An antibody Fv against a DUF2249 protein

An aspartate sits just after two consecutive prolines, where a loop runs into a helix in the target, a DUF2249 domain-containing protein from Deinococci. Around it lie glutamates and hydrophobic side chains. Every structure and outcome here came from computational prediction, and none was measured at the bench.

The target sequence, possibly one domain of the protein, was: MGSRFLDNRGLEPPDPMIRTLEALEGMAPGEVLVIHNDRVPVYLLPQLADAGAEYQVEELPDGSARVRITKGA

The starting antibody was: VH: EVQLVESGGGLVQPGGSLRLSCAASGFTFSKYAMTWVRQAPGKGLEWVSVIKSDGGTDYADSVKGRFTISRHNSKNTLFLQMNSLRAEDTAVYYCAREGRFLYLDVWGQGTTVTVSS VL: DIQMTQSPSSLSASVGDRVTITCRASQSIHRHLNWYQQKPGKAPKLLIFAASYLQTGAPSRFSGSGSGTDFTLTISSLQPEDFATYYCQQSDYAYPWTFGQGTKLEIK

Folding the sequences together gives this model.
């Protein structure tokens, strides 16, 4: 299983969330998507949980965030 | 298929009350925020009220204190209790579903409320 | 509340024309801007969300652009079925959501 990467930095809301959720729809269960956002995506995380995805958030020293998302079954 | 059907509109005098209903089908009603939007005759669309999936509500200033939005999730029904009705409340009232990217993706056919002496 | 102002209020155009409708927000709404089409006697129908994303089932001749306060809906080649009133609507995370006053498109 390969990882996909989306760099969402510099994009205006709600584009980072839309791009992330659309990418997840195209993924098979167990595949991983890593996103890099300007900040922790507080509106995205509940939607990932609702979709059955697992995720881990890493806040970076510059205030940006990486989120590792595993597509659920 | 996803459907929303409004009912409860009619003719009412100023100061009166009406309760609108919106029957939902074809989707998991409890997961969605639901919205009322109205349109006065020959006029544009006006957002009225929302009830979120967690039960939180919000209202346009023009109706705050007079209208109460509610939902009965096990019956797939949205309600709008309208009190102290005024002539300017005369409109077609639509219920609508809030989609996941903050839009109104499904609308009912509307129910007409006329407030007149 | 965020006020939404559409321009023009109405226009007439011929089949095949390129049509542009604009919408201005009273403060930045980023890209939280939706477009709806309403035909006489019918409920509104979502065309575009998040400024530029085409809703499933909407014709590809419709497109949207903009960010911040200024937004545009474009119909690349007007068809007879596009005779309708078009509304923009802001959906920033804070309520109330608000609509523009509408643009009535008439076909010559």
């Amino acid at each position: 299983m390969g990882s996909r990467f989306l760099d969402n930095r510099g994009l205006e809301p709600p584009d980072p969330m839309i791009r992330t959720l659309e990418a997840l729809e195209g993924m098979a269960p167990g595949e991983v998507l890593v996103i890099h956002n300007d900040r922790v995506p507080v509106y995205l995380l509940p939607q990932l949980a609702d979709a059955g995805a697992e995720y881990q958030v890493e806040e970076l020293p510059d205030g940006s965030a990486r989120v590792r998302i595993t597509k659920g079954a | 298929e996803v459907q929303l059907v409004e009912s409860g509109g009619g003719l009412v005098q100023p100061g009166g009350s009406l309760r609108l209903s919106c029957a939902a089908s074809g989707f998991t009603f409890s997961k969605y925020a639901m919205t009322w939007v109205r349109q006065a005759p020959g006029k544009g669309l006006e957002w009225v009220s929302v009830i979120k999936s967690d039960g939180g509500t919000d209202y346009a200033d023009s109706v705050k204190g007079r209208f109460t939005i509610s939902r009965h999730n096990s019956k797939n029904t949205l309600f709008l209790q309208m009190n102290s009705l005024r002539a300017e409340d005369t409109a077609v009232y639509y219920c609508a579903r809030e989609g996941r990217f903050l839009y109104l993706d499904v609308w009912g056919q509307g129910t007409t409320v006329t407030v007149s002496s | 509340d965020i006020q939404m102002t559409q321009s023009p209020s109405s226009l007439s155009a011929s089949v095949g024309d390129r049509v542009t409708i604009t919408c201005r927000a009273s403060q930045s709404i980023h890209r939280h801007l939706n477009w709806y089409q309403q035909k006489p006697g019918k409920a509104p129908k979502l065309l575009i969300f998040a400024a530029s994303y085409l809703q499933t089932g909407a014709p590809s001749r419709f497109s949207g652009s903009g960010s911040g306060t200024d937004f545009t809906l474009t119909i690349s080649s007007l068809q007879p079925e596009d005779f309708a009133t078009y509304y923009c609507q802001q959906s920033d995370y804070a309520y109330p959501w608000t609509f523009g006053q509408g643009t009535k498109l008439e076909i010559k």

Numbering is sequential along each chain. Antibody residues are marked heavy or light, and unmarked residues belong to the target.

The starting Fv was the first lead. Its light H30, R31, H32 and A50 covered the stretch from E12 through P13 and P14 to that aspartate, D15. Light F49 and Y53 met I18, light Y93 met Y43, and heavy R100 and F101 lay along the helix bearing I18, L21 and E25.

Heavy R100L + heavy F101L + light H30Y + light Y53F was predicted to be strongly deleterious. The swaps removed the heavy R100 salt bridge to E25 and the histidine that hydrogen-bonded to E12, while altering the side chains against I18, L21 and D15. No reliable pose emerged, and no single swap could be blamed.

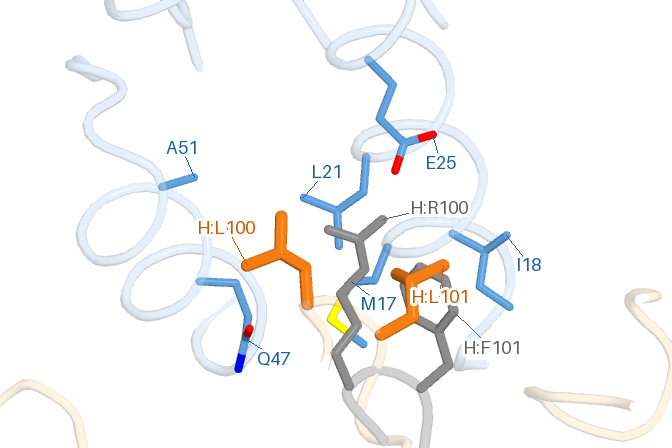
Heavy R100L and heavy F101L near I18, L21, E25 and Q47, with old side chains gray, new ones orange and target residues blue. Each close-up shows one of several predicted models, with close polar atoms joined by dashes; the text follows the consensus of the predictions, so the two can differ.

Heavy F101G improved predicted binding and became the current lead. The phenylalanine in CDR-H3 had rested on I18 and L21, whereas glycine only grazed Q47. Heavy R100 lost its hydrogen bond to the Q47 backbone but gained a salt bridge with E22, and heavy L102 now lay against P14 and M17. Removing the ring probably let its neighbours settle more favorably.

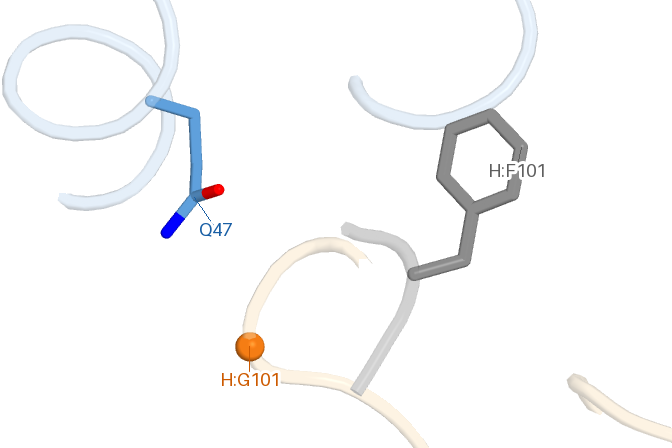
Heavy F101G beside Q47, with the old binder laid onto the new pose.

With light Y53R, predicted affinity was much lower. The tyrosine had hydrogen-bonded to D15 and leaned on D15 and I18. Arginine might seem a natural partner for an aspartate, but in this background it gave no dependable pose, leaving the cause unclear.

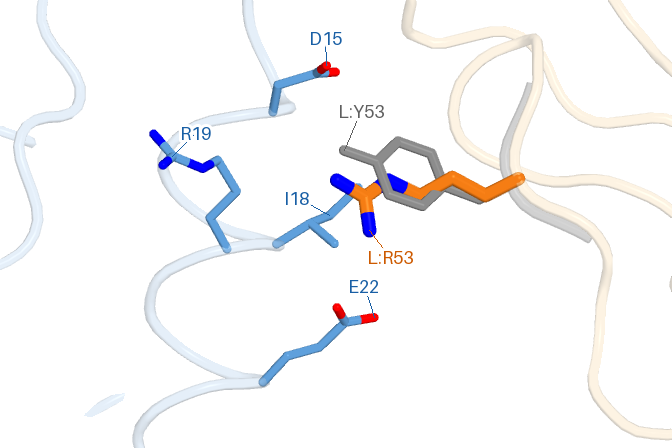
Light Y53R near D15, I18, R19 and E22, laid onto the earlier pose.

Light R31L sharply reduced predicted binding. The arginine had touched E12, formed a salt bridge with D15 and made a backbone-to-backbone hydrogen bond with P13. The variant could not be placed with confidence. Leucine keeps the backbone groups, so the likelier problem was an uncharged, greasy side chain between acidic residues.

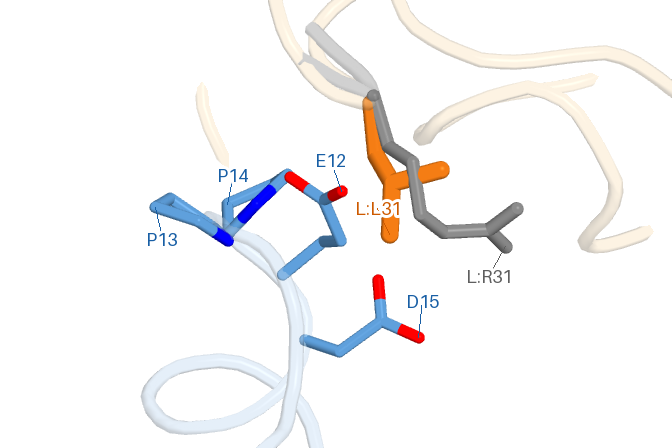
Light R31L near E12, P13, P14 and D15, laid onto the earlier pose.

Light H30I was predicted to be highly deleterious. Histidine had offered a hydrogen bond to E12 and a flat ring to P13. Branched, nonpolar isoleucine offers neither, which may explain why no convincing complex was found.

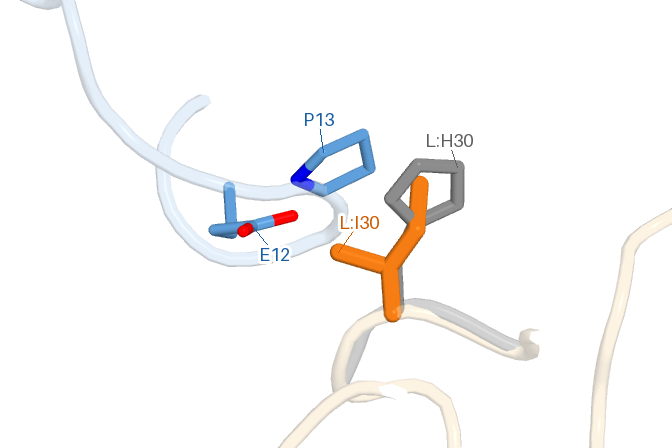
Light H30I near E12 and P13, laid onto the earlier pose.

Light Y93F was predicted to be neutral and was not kept. Both rings sat against M17 and Y43, suggesting that the hydroxyl added little at this hydrophobic patch.

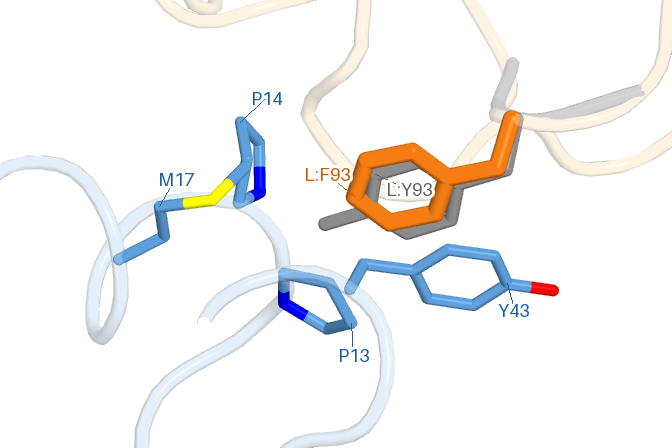
Light Y93F with P13, P14, M17 and Y43.

Predicted affinity was higher with light H32M, which joined the current lead. Methionine contacted P13 and P14, just as histidine had, so the contacts alone did not explain the gain. A flexible, nonpolar chain may fit the proline rings more closely.

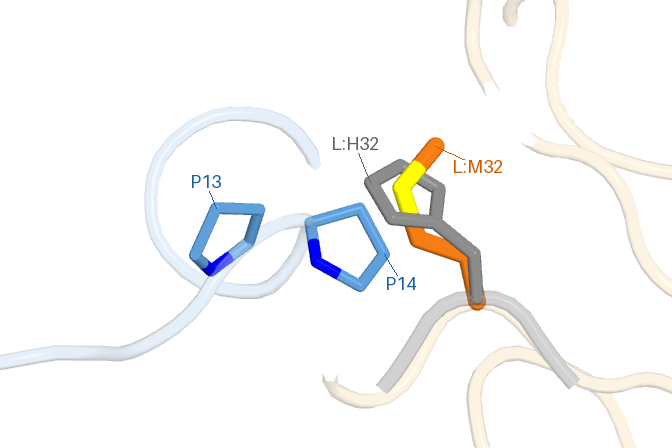
Light H32M against P13 and P14.

Light H30G reduced predicted binding. In the current lead the histidine lay on P13, although its hydrogen bond to E12 was not seen. Glycine hardly reached either residue, and light Y53 also slipped off D15. Together with the isoleucine result, this suggested that the ring's shape mattered.

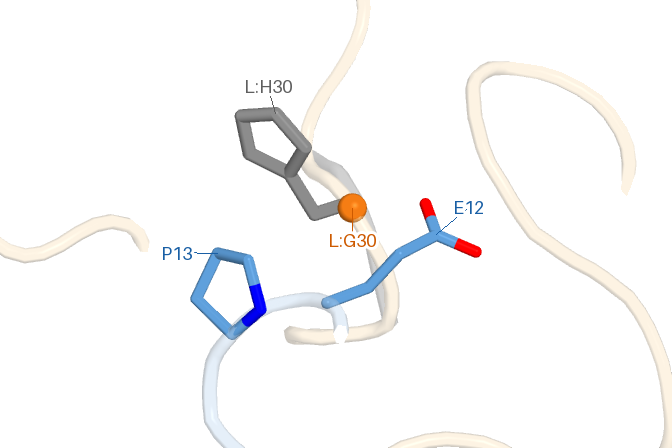
Light H30G beside E12 and P13.

Heavy D58K + light R31K + light Y53R + light Y93F was predicted to be beneficial, and all four swaps were carried forward. Light K31 kept the P13 backbone hydrogen bond and the D15 salt bridge, though it no longer leaned on E12 or D15. Light R53 formed its own salt bridge with D15 while still contacting I18. Light F93 stayed on M17 and Y43, and heavy position 58 made no lasting contact before or after.

Credit could not be assigned to one swap. Notably, light Y53R had been strongly deleterious in an earlier prediction. Perhaps the smaller light K31 left it room at D15, but light M32 and the other swaps had also changed the background.

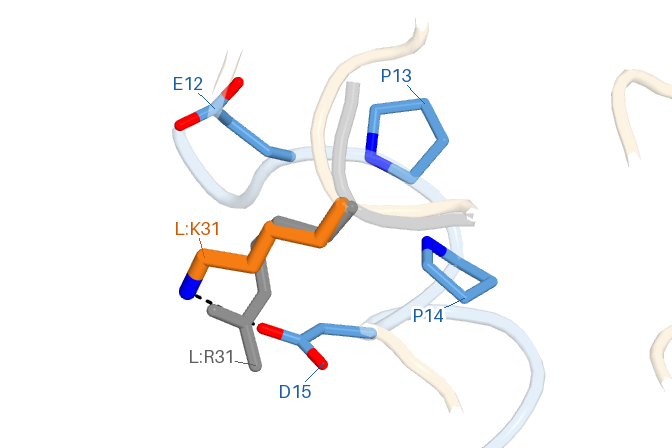
Light R31K with E12, P13, P14 and D15.

Predicted binding was greatly reduced by light R53P. Proline made no persistent contact, giving up both the D15 salt bridge and the packing on I18. It probably lacked the reach that tyrosine and arginine shared, and it may also have distorted CDR-L2.

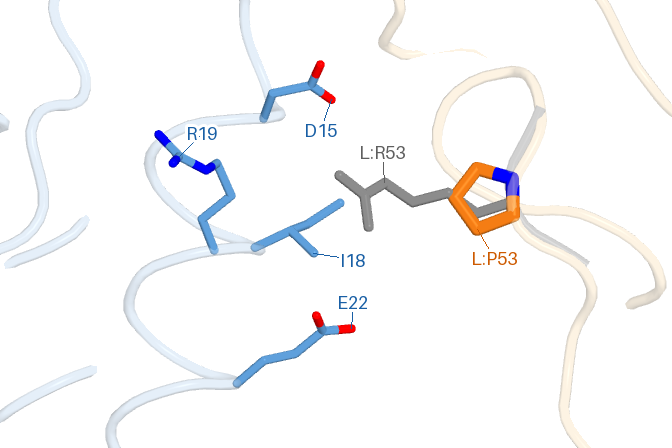
Light R53P with D15, I18, R19 and E22.

Light K31N gave a far lower predicted affinity. Lysine had paired with D15 and bonded through its backbone to P13, while the shorter, neutral asparagine yielded no trustworthy pose. Since both leucine and asparagine fared badly, this position appeared to need a long, positive side chain, with polarity alone being insufficient.

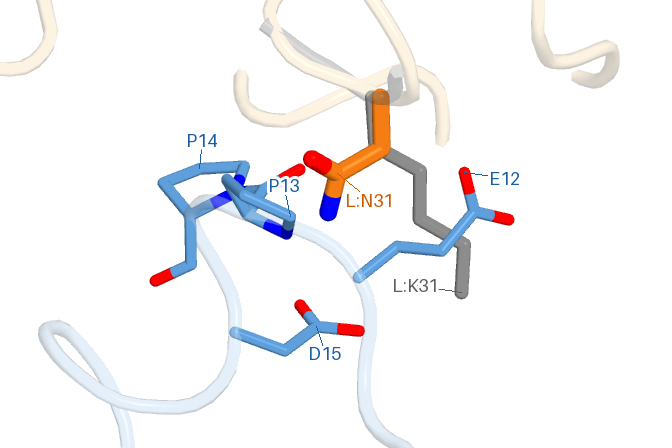
Light K31N near E12, P13, P14 and D15, laid onto the earlier pose.

Heavy G101L + light H30S + light Q55K + light F93Y was predicted to be deleterious. Heavy L101 regained contact with I18 and L21, but heavy R100 left L21, E22 and E25 for A51 and D50, hydrogen-bonding to the latter's backbone. Light S30 touched P13 without bonding to E12, light Y93 added contact with P13, and light position 55 stayed clear of the target. Bulk at heavy 101 may have displaced the arginine, although this design did not isolate that effect.

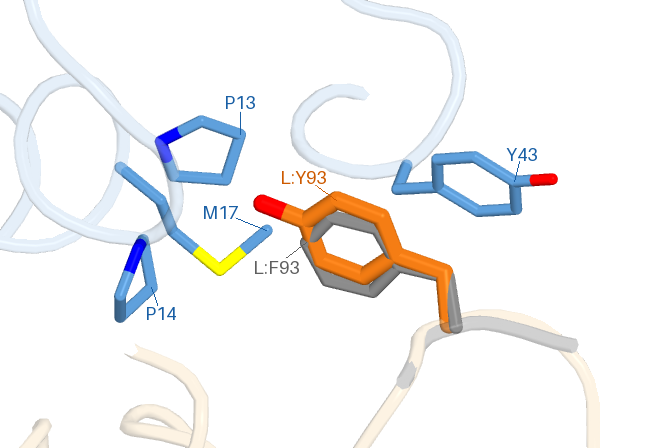
Light F93Y with P13, P14, M17 and Y43.

Heavy L102I left predicted binding essentially unchanged and was not adopted. Isoleucine held P14 and I18 but lost M17, while heavy R100 added packing against E22. Either aliphatic shape seemed adequate.

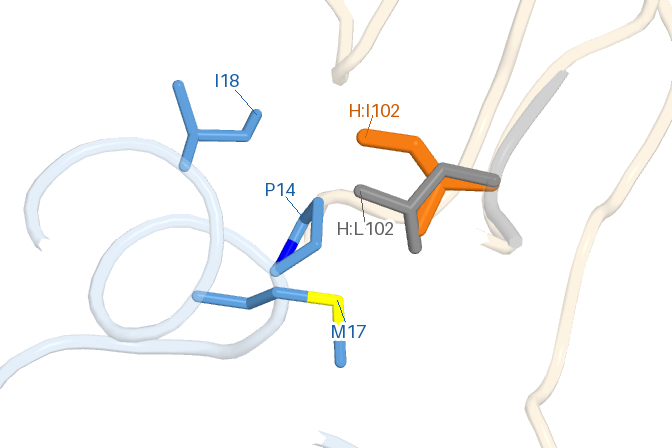
Heavy L102I with P14, M17 and I18.

Heavy Y32S raised predicted affinity and entered the current lead. Neither tyrosine nor serine made steady contact with the target, so the contacts offered no explanation. An indirect effect on the neighbouring loops was possible.

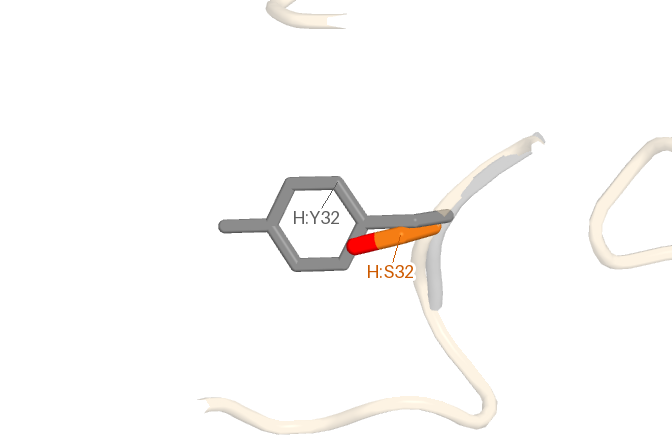
Heavy Y32S, with no target residue close enough to be drawn.

Predicted affinity was lower with heavy Y103K. Neither side chain engaged the target directly, yet heavy R100 lost its E22 salt bridge and heavy L102 came away from P14 and I18. Light F93 gained contact with P13. The tyrosine probably helped hold CDR-H3 in shape.

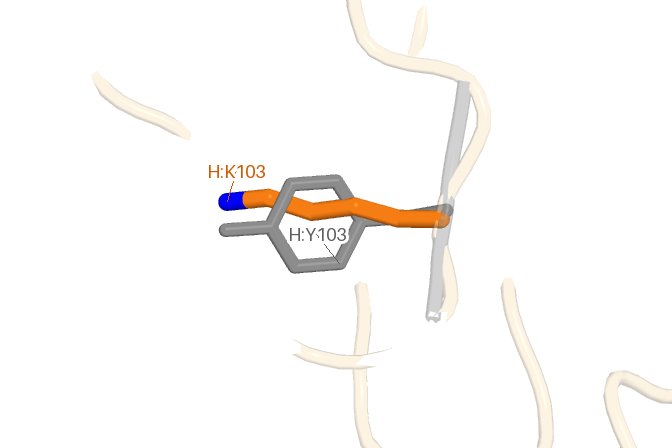
Heavy Y103K, with no target residue near enough to be shown.

Heavy L102P was predicted to be severely deleterious. Leucine had spanned P14, M17 and I18, whereas proline reached only P14. New packing of heavy R100 on E25 and light F93 on P14 did not compensate. Because isoleucine had been tolerated without M17, the loss of I18 or a constrained backbone was the likelier cause.

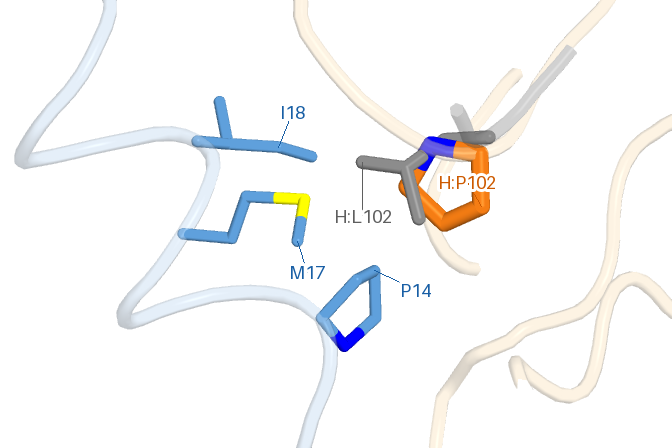
Heavy L102P with P14, M17 and I18.

Light K31R + light M32N + light F93Y + light A94D strongly reduced predicted binding. The lead's contacts from light K31 to E12, P13 and D15, light M32 to the prolines, and light F93 to M17 and Y43 gave way to an uncertain pose. Light R31 and Y93 had both been tolerated earlier. Suspicion therefore fell on polar asparagine against the prolines, or on a negative charge at light 94, previously out of contact, though neither was tested alone.

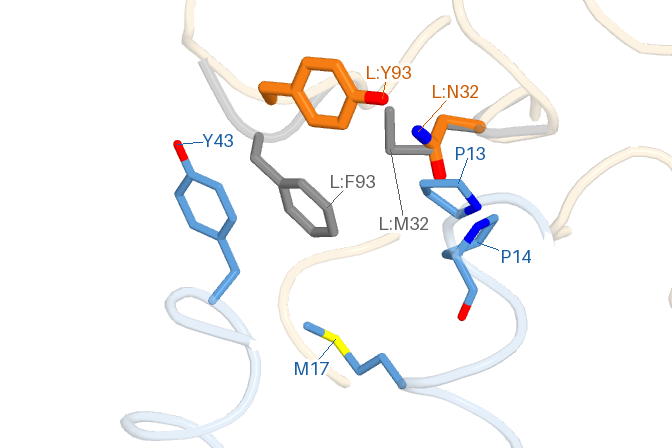
Light F93Y and light M32N near P13, P14, M17 and Y43, laid onto the earlier pose.

The best design overall carried heavy Y32S + heavy D58K + heavy F101G + light R31K + light H32M + light Y53R + light Y93F. Its predicted binding was greatly improved over the start, and its interface was modelled with confidence. At the edges, heavy K31 packed against D50, heavy S53 hydrogen-bonded to D50, and light S67 hydrogen-bonded to E12.

Its sequence was: VH: EVQLVESGGGLVQPGGSLRLSCAASGFTFSKSAMTWVRQAPGKGLEWVSVIKSDGGTKYADSVKGRFTISRHNSKNTLFLQMNSLRAEDTAVYYCAREGRGLYLDVWGQGTTVTVSS VL: DIQMTQSPSSLSASVGDRVTITCRASQSIHKMLNWYQQKPGKAPKLLIFAASRLQTGAPSRFSGSGSGTDFTLTISSLQPEDFATYYCQQSDFAYPWTFGQGTKLEIK

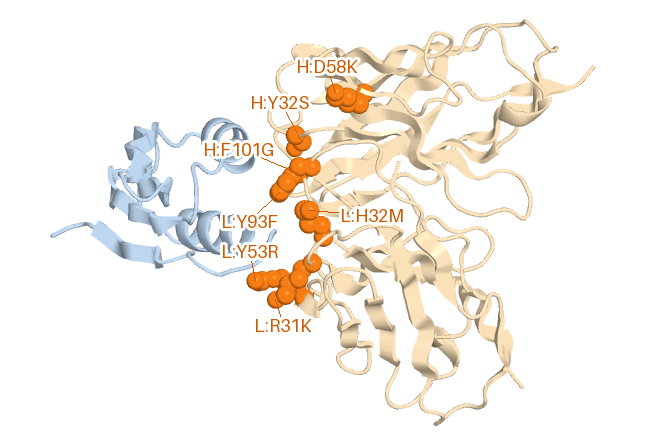
The whole final complex, with the target pale blue, the binder pale orange and side chains that differ from the start shown as orange spheres.

For this target, the predictions favored positive charges on the acidic residues and nonpolar packing between them. D15 called for lysine or arginine at light 31, joined in a suitable background by arginine at light 53. E22 and E25 paired with heavy R100, which was never swapped alone. E12 and P13 suited histidine at light 30, and the prolines suited methionine at light 32. The patch of P14, M17 and I18 took leucine or isoleucine at heavy 102, while M17 and Y43 accepted either phenylalanine or tyrosine at light 93.

Among the supporting positions, the predictions favored glycine at heavy 101, tyrosine at heavy 103 and serine at heavy 32. They argued against neutral side chains at light 31, losing the histidine at light 30, bulk at heavy 101, and proline at light 53 or heavy 102.